Mutational analysis of a minibinder against a Nocardioides DUF1801 domain-containing protein

Target sequence: MARKFADVESYLASFPDDVRAVLEAVRRAVLRAVPDAEETIAYDMPTYRLDGTALVHFAGWTTFVSLYPMPVFEGALETELAAYRATRGTGRFPLDRPIPYDLIEQVVRAMAAARS

Starting minibinder, 76 residues: QQSAIEIAIEQMVIIAADLYILSKEDGEEPPEEQYKDQMKELKKLMKESGNEELIRRFFEKYGSEEVFELLLELED

Computed backbone of the complex, before any changes:
Amino acid sequence: MARKFADVESYLASFPDDVRAVLEAVRRAVLRAVPDAEETIAYDMPTYRLDGTALVHFAGWTTFVSLYPMPVFEGALETELAAYRATRGTGRFPLDRPIPYDLIEQVVRAMAAARS
Amino acid sequence: QQSAIEIAIEQMVIIAADLYILSKEDGEEPPEEQYKDQMKELKKLMKESGNEELIRRFFEKYGSEEVFELLLELED
Repeated sequence: MARKFADVESYLASFPDDVRAVLEAVRRAVLRAVPDAEETIAYDMPTYRLDGTALVHFAGWTTFVSLYPMPVFEGALETELAAYRATRGTGRFPLDRPIPYDLIEQVVRAMAAARS
Repeated sequence: QQSAIEIAIEQMVIIAADLYILSKEDGEEPPEEQYKDQMKELKKLMKESGNEELIRRFFEKYGSEEVFELLLELED
């Protein structure tokens, strides 16, 4: 696939300042969960790989941030995620209200733990 | 043979299904190129032995059978 963005920094720079700040905070939340992940671009979006295999992607859109995948969890975590579930495997976080960065970090950390 | 390939295909299906929905939403106009590129990559993987059934099952899992139908119709 031809790459539209050379790296995550150039991807983030393509957004208006207010959206870019949100996406930077999402980036930080992901990296707090998986500090050793390889950060790259795949499918024209920020992508994080563990041991050569993609774990998670995020993307900015006009009115929300998407997280791919956002698997179904059990218990309290899924209860908190229910409000953000779009298609069954996609998280969608509207920009018109506070982004739950700690919840995003929790999701990514849980995904990384399940990978092993 | 590896869960790595299954993980990749599942993520590609999830992304394709969401890009399809985004293409139909008011106020969101994702690049048509992005959706097309994703579908072409899935079509390529579908032609490889053993992947068509896996791709179909993932589209079913994510309630996106319409997108699988479009994938079947996509020209090489």

The site on the target, a DUF1801 domain-containing protein from Nocardioides, comprised strands bearing M45, T53 to H57, F64, Y68 and R92, bordered by loops bearing Y43, D44, W61 to T63 and T87 to T90. The binder laid its first helix across this surface and served as the initial template. All structures and changes in binding described here were predicted, not measured.

The first candidate, I15A+L19E, ranked far lower than the template. In helix 1, I15 had rested against target Y43, M45, H57 and Y68, and L19 against target W61. No reliable pose emerged, but shrinking one hydrophobic side chain and charging the other probably left this largely aromatic surface poorly covered.

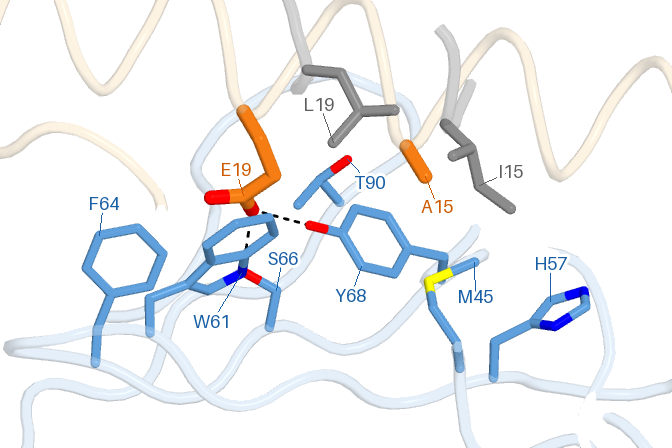
I15A+L19E near target M45, H57, W61 and Y68, with old side chains gray, new ones orange and target residues blue. Dashes in these pictures mark polar contacts in a single prediction; the text goes by what most predictions agree on, which may be fewer bonds.

I7V+D18N also ranked far lower. Binder I7 had touched target T53, while D18, further along helix 1, had formed a hydrogen bond with target Y68 and a salt bridge with R92. The candidate could not be placed with confidence. Neutral asparagine cannot form that salt bridge, a plausible cost, although I7V may have contributed.

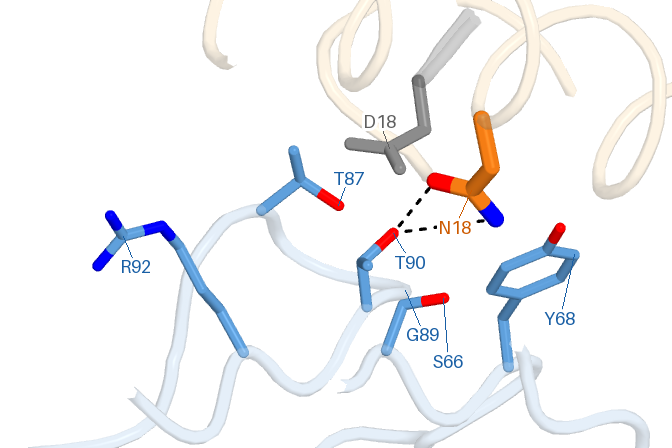
D18N near target Y68, T90 and R92.

With Q11Y+M12L, the modelled interaction became much weaker. Binder Q11 had hydrogen-bonded to target H57 and the A54 backbone. Tyrosine still lay against both but bonded to the L55 backbone instead, while binder L12 kept methionine's contact with target Y43. Binder E28 also lost part of its hold on target T62 and T63, so the bulky ring may have shifted the helix and the following loop.

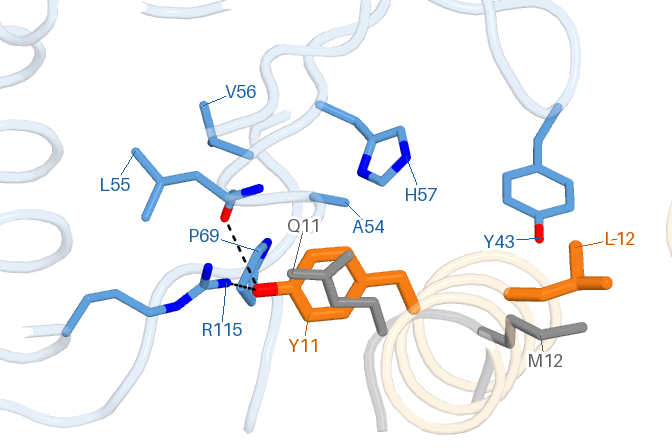
Q11Y+M12L beside target Y43, A54, L55 and H57.

Candidate I14S+G63W ranked far below the template. Binder I14, in helix 1, had covered target Y68 and G89, whereas loop residue G63 had no steady partner. Without a dependable pose, lost hydrophobic contact could not be distinguished from the strain of replacing a flexible glycine with tryptophan.

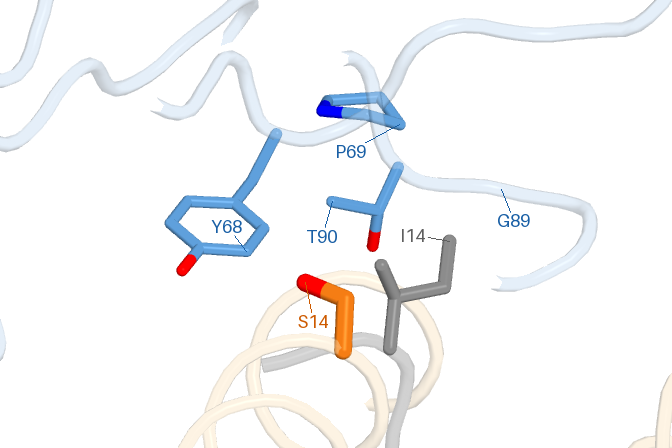
I14S laid onto the template's pose, near target Y68, P69 and G89.

I7L+I21F ranked lower. Both helix 1 positions changed partners, residue 7 moving from target T53 to R115 and residue 21 from target T87 to R88. The backbone of binder K61 lost its hydrogen bond to that same R88, possibly because the phenylalanine displaced the arginine.

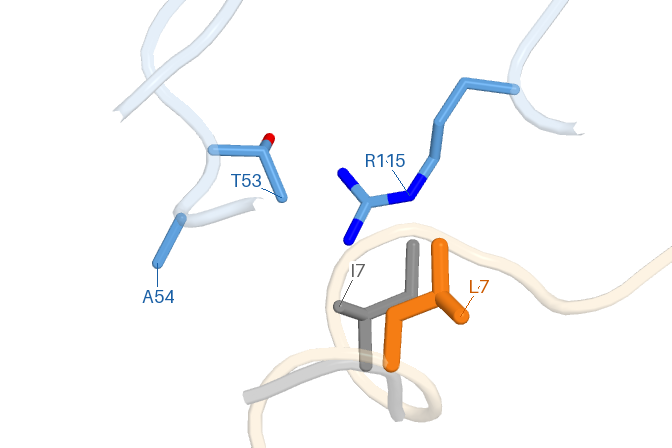
I7L near target T53, A54 and R115.

P31K+D37G left the ranking about the same. In the binder loop after helix 1, lysine leaned on target W61, which proline had only grazed. In helix 2, glycine gave up a contact with target M1. These changes were either minor or offset each other, and neither was kept.

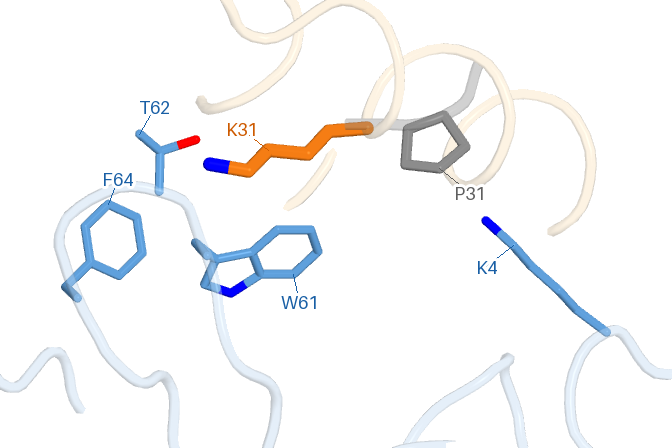
P31K near target K4, W61 and T62.

Q11H+Q38L ranked higher and became the template. Binder H11 preserved the hydrogen bond to target H57 and the contacts with A54 and P69, and added contact with L55, although the bond to the A54 backbone disappeared. In helix 2, L38 met target Y43 as glutamine had, but with a nonpolar side chain, and binder A4 gained contact with target T53. Histidine may have supplied ring packing while keeping the bond that tyrosine lost, but neither mutation was tested alone.

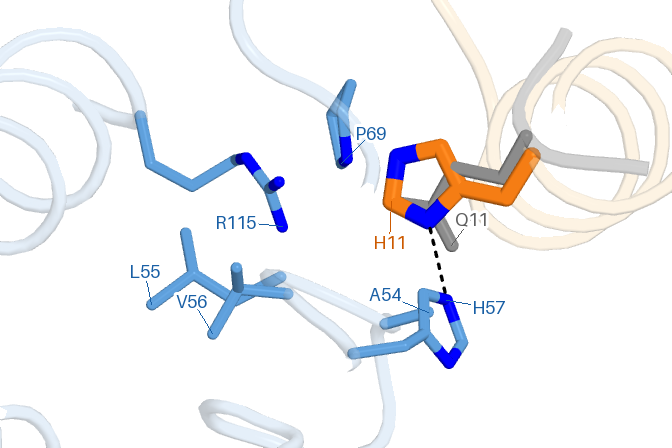
Q11H beside target A54, L55, H57 and P69.

I15F+L22E made the modelled interaction much weaker than the new template's. Binder F15 reached target W61 but left H57, and its neighbour I14 lost contact with target Y68. Binder E22 gained a salt bridge to target R92 and stayed against F64, but gave up leucine's contact with W61. The added ion pair apparently could not make up for poorer hydrophobic fit.

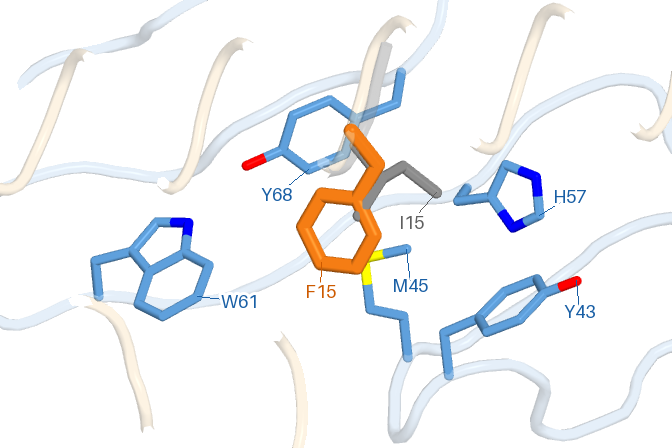
I15F among target Y43, M45, H57, W61 and Y68.

E25D+Q34I ranked about level with the template and was not retained. The shorter acid at binder loop position 25 still paired with target R92. In helix 2, I34 replaced a hydrogen bond to the target Y43 backbone with nonpolar contact. Binder D18 meanwhile switched from target Y68 and R92 to hydrogen bonds with T87 and T90, suggesting that it had more than one workable arrangement.

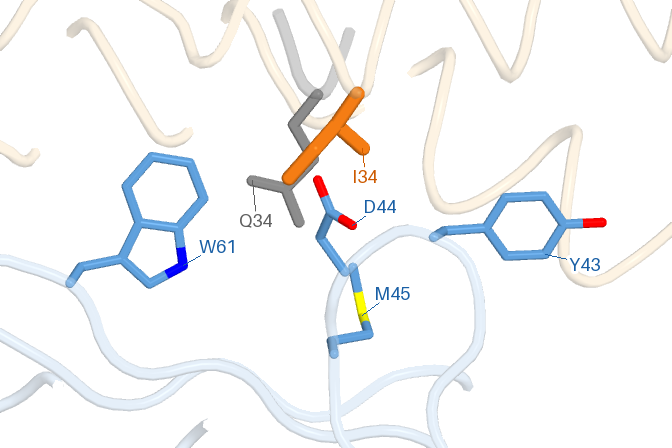
Q34I near target Y43 and D44.

P30K+Q34I likewise made no appreciable difference. Binder P30 had no steady contact in this template, and lysine only brushed target F5, F15 and W61. Binder I34 again lost the backbone hydrogen bond, this time lying against target D44 and W61. That bond therefore seemed replaceable, and the template was left as it was.

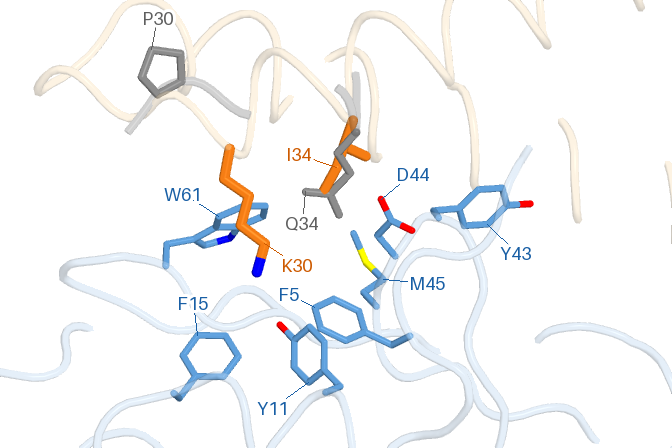
P30K+Q34I near target F5, F15, D44 and W61.

I15W+E28W ranked far lower. Binder W15 lost isoleucine's contact with target H57, binder H11 stopped packing against that histidine, and binder A4 left target T53. In the binder loop, E28 had hydrogen-bonded to the backbones and side chains of target T62 and T63, whereas tryptophan merely rested on target W61. Both crowding at position 15 and removal of the carboxylate were plausible causes.

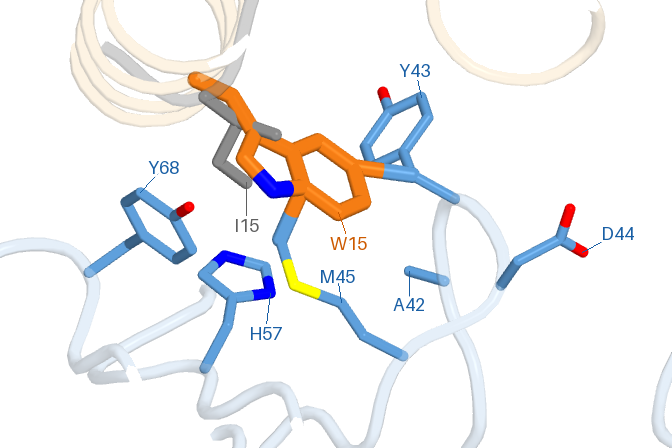
I15W among target Y43, M45, H57 and Y68.

For I15H+L22Y, the modelled interaction was much weaker. Binder H15 retained target M45 and Y68 but lost Y43 and H57. Binder Y22 kept target W61 and F64 and reached R92, which also paired with binder D26, while binder E28 lost its bond to the target T62 backbone. Every replacement of I15, small or aromatic, had accompanied a large drop, suggesting a need for isoleucine's branched shape, though each came with a second mutation.

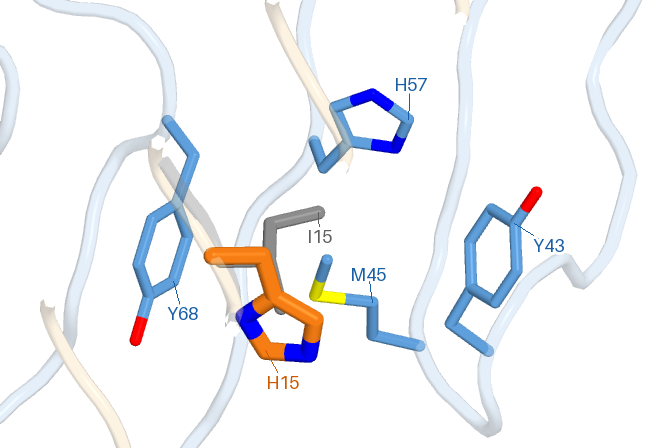
I15H among target Y43, M45, H57 and Y68.

Candidate Q34R+G63A ranked lower. Binder R34 traded the hydrogen bond to the target Y43 backbone for a salt bridge with D44, and binder D37 no longer sat close to that like charge. Binder A63 lost glycine's faint contact with target R88. These contacts did not readily explain the decline, which may instead have reflected a need for glycine in the binder loop.

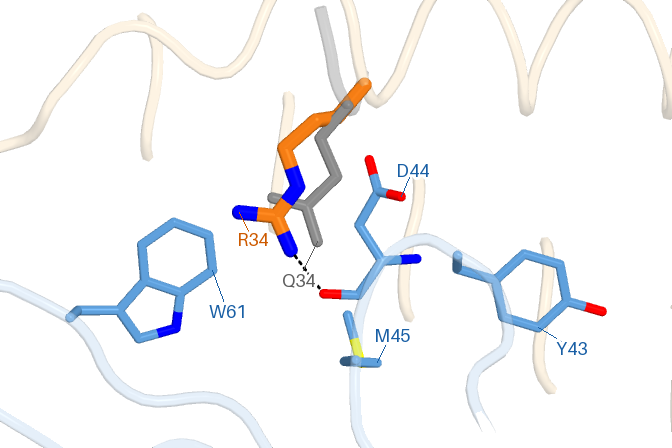
Q34R near target Y43 and D44.

H11L+P31I weakened the modelled interaction. Binder L11 still touched target A54, H57 and P69 and exchanged L55 for Y68, but could not hydrogen-bond to H57. Binder I31 met target W61 just as proline did in this template. Binder A4, I14 and E28 also lost contacts, consistent with a polar residue at position 11 helping to seat the helix.

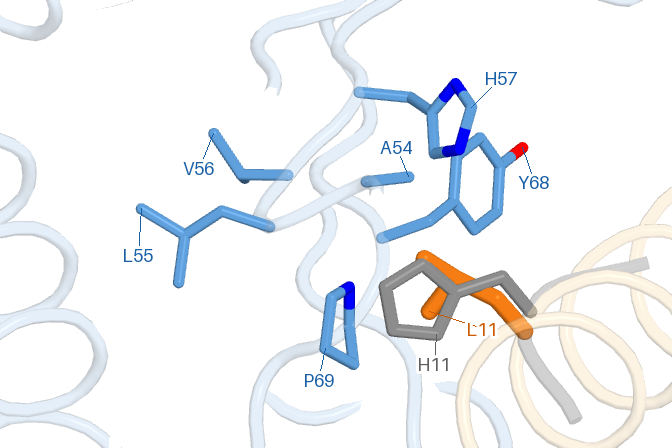
H11L beside target A54, H57, Y68 and P69.

I21A+E29L left the ranking essentially unchanged and was not carried forward. Alanine at binder position 21 largely withdrew from target T87, which gained a hydrogen bond from binder D18. Loop position 29 only skimmed target T62 with either side chain, so both positions appeared peripheral.

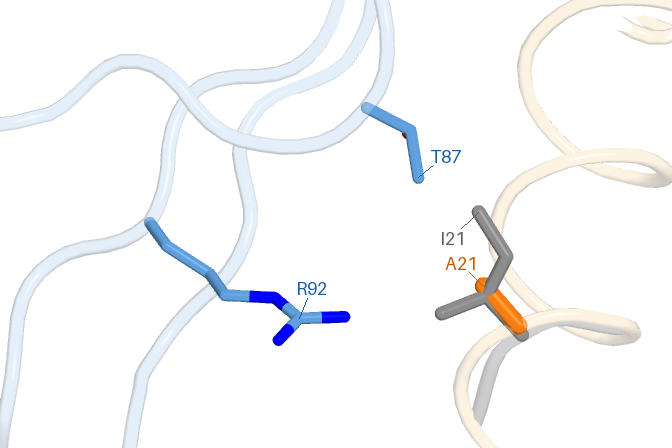
I21A near target T87 and R92.

L22I+E41R strengthened the modelled interaction and was adopted. At the end of helix 1, I22 kept leucine's contacts with target W61 and F64. In helix 2, R41 lay against target Y43, which glutamate had scarcely reached. Arginine's long chain and flat, cationic tip suit an aromatic ring, and isoleucine's branching may have improved its fit, but the two contributions were not separated.

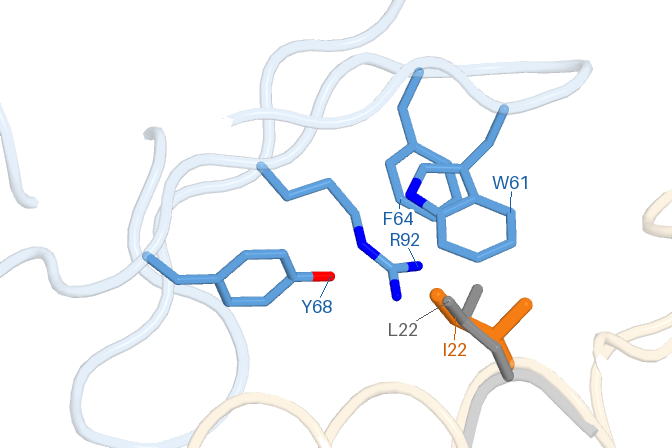
L22I beside target W61 and F64.

The best design was thus Q11H+L22I+Q38L+E41R, which ranked far higher than the starting binder and had a confidently predicted interface.

Final sequence: QQSAIEIAIEHMVIIAADLYIISKEDGEEPPEEQYKDLMKRLKKLMKESGNEELIRRFFEKYGSEEVFELLLELED

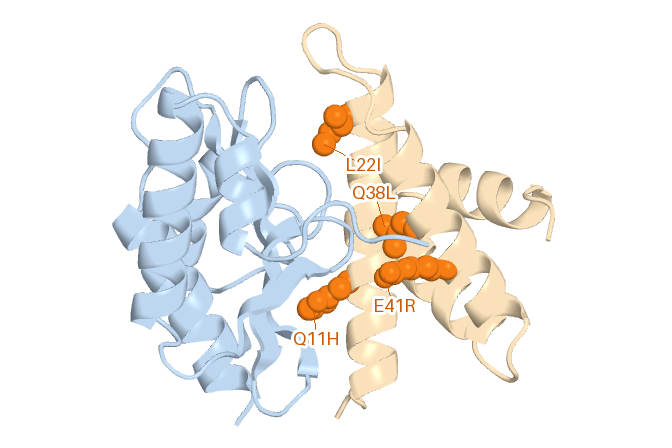
The final complex, with the target pale blue, the binder pale orange and the side chains of Q11H+L22I+Q38L+E41R as orange spheres.

Although paired mutations made each assignment an inference, the predictions favored a binder whose first helix presented aliphatic side chains to the target's aromatic surface: I14 on Y68, I15 among Y43, M45, H57 and Y68, L19 on W61, and I22 on W61 and F64. They favored a compact hydrogen-bonding residue such as histidine at binder position 11, facing target H57, and leucine and arginine at binder positions 38 and 41, against target Y43. Binder acids completed the interface, with D18 and an acid at 25 near target R92, and E28 bonded to target T62 and T63. Binder positions 29, 30 and 37 tolerated the changes tried, as did 21, 31 and 34 in some pairings. The predictions disfavored candidates that shrank I14 or I15, placed a ring at 15, put tyrosine or leucine at 11, introduced an acid at 19 or 22, removed the acid at 18 or 28, or replaced I7 or G63.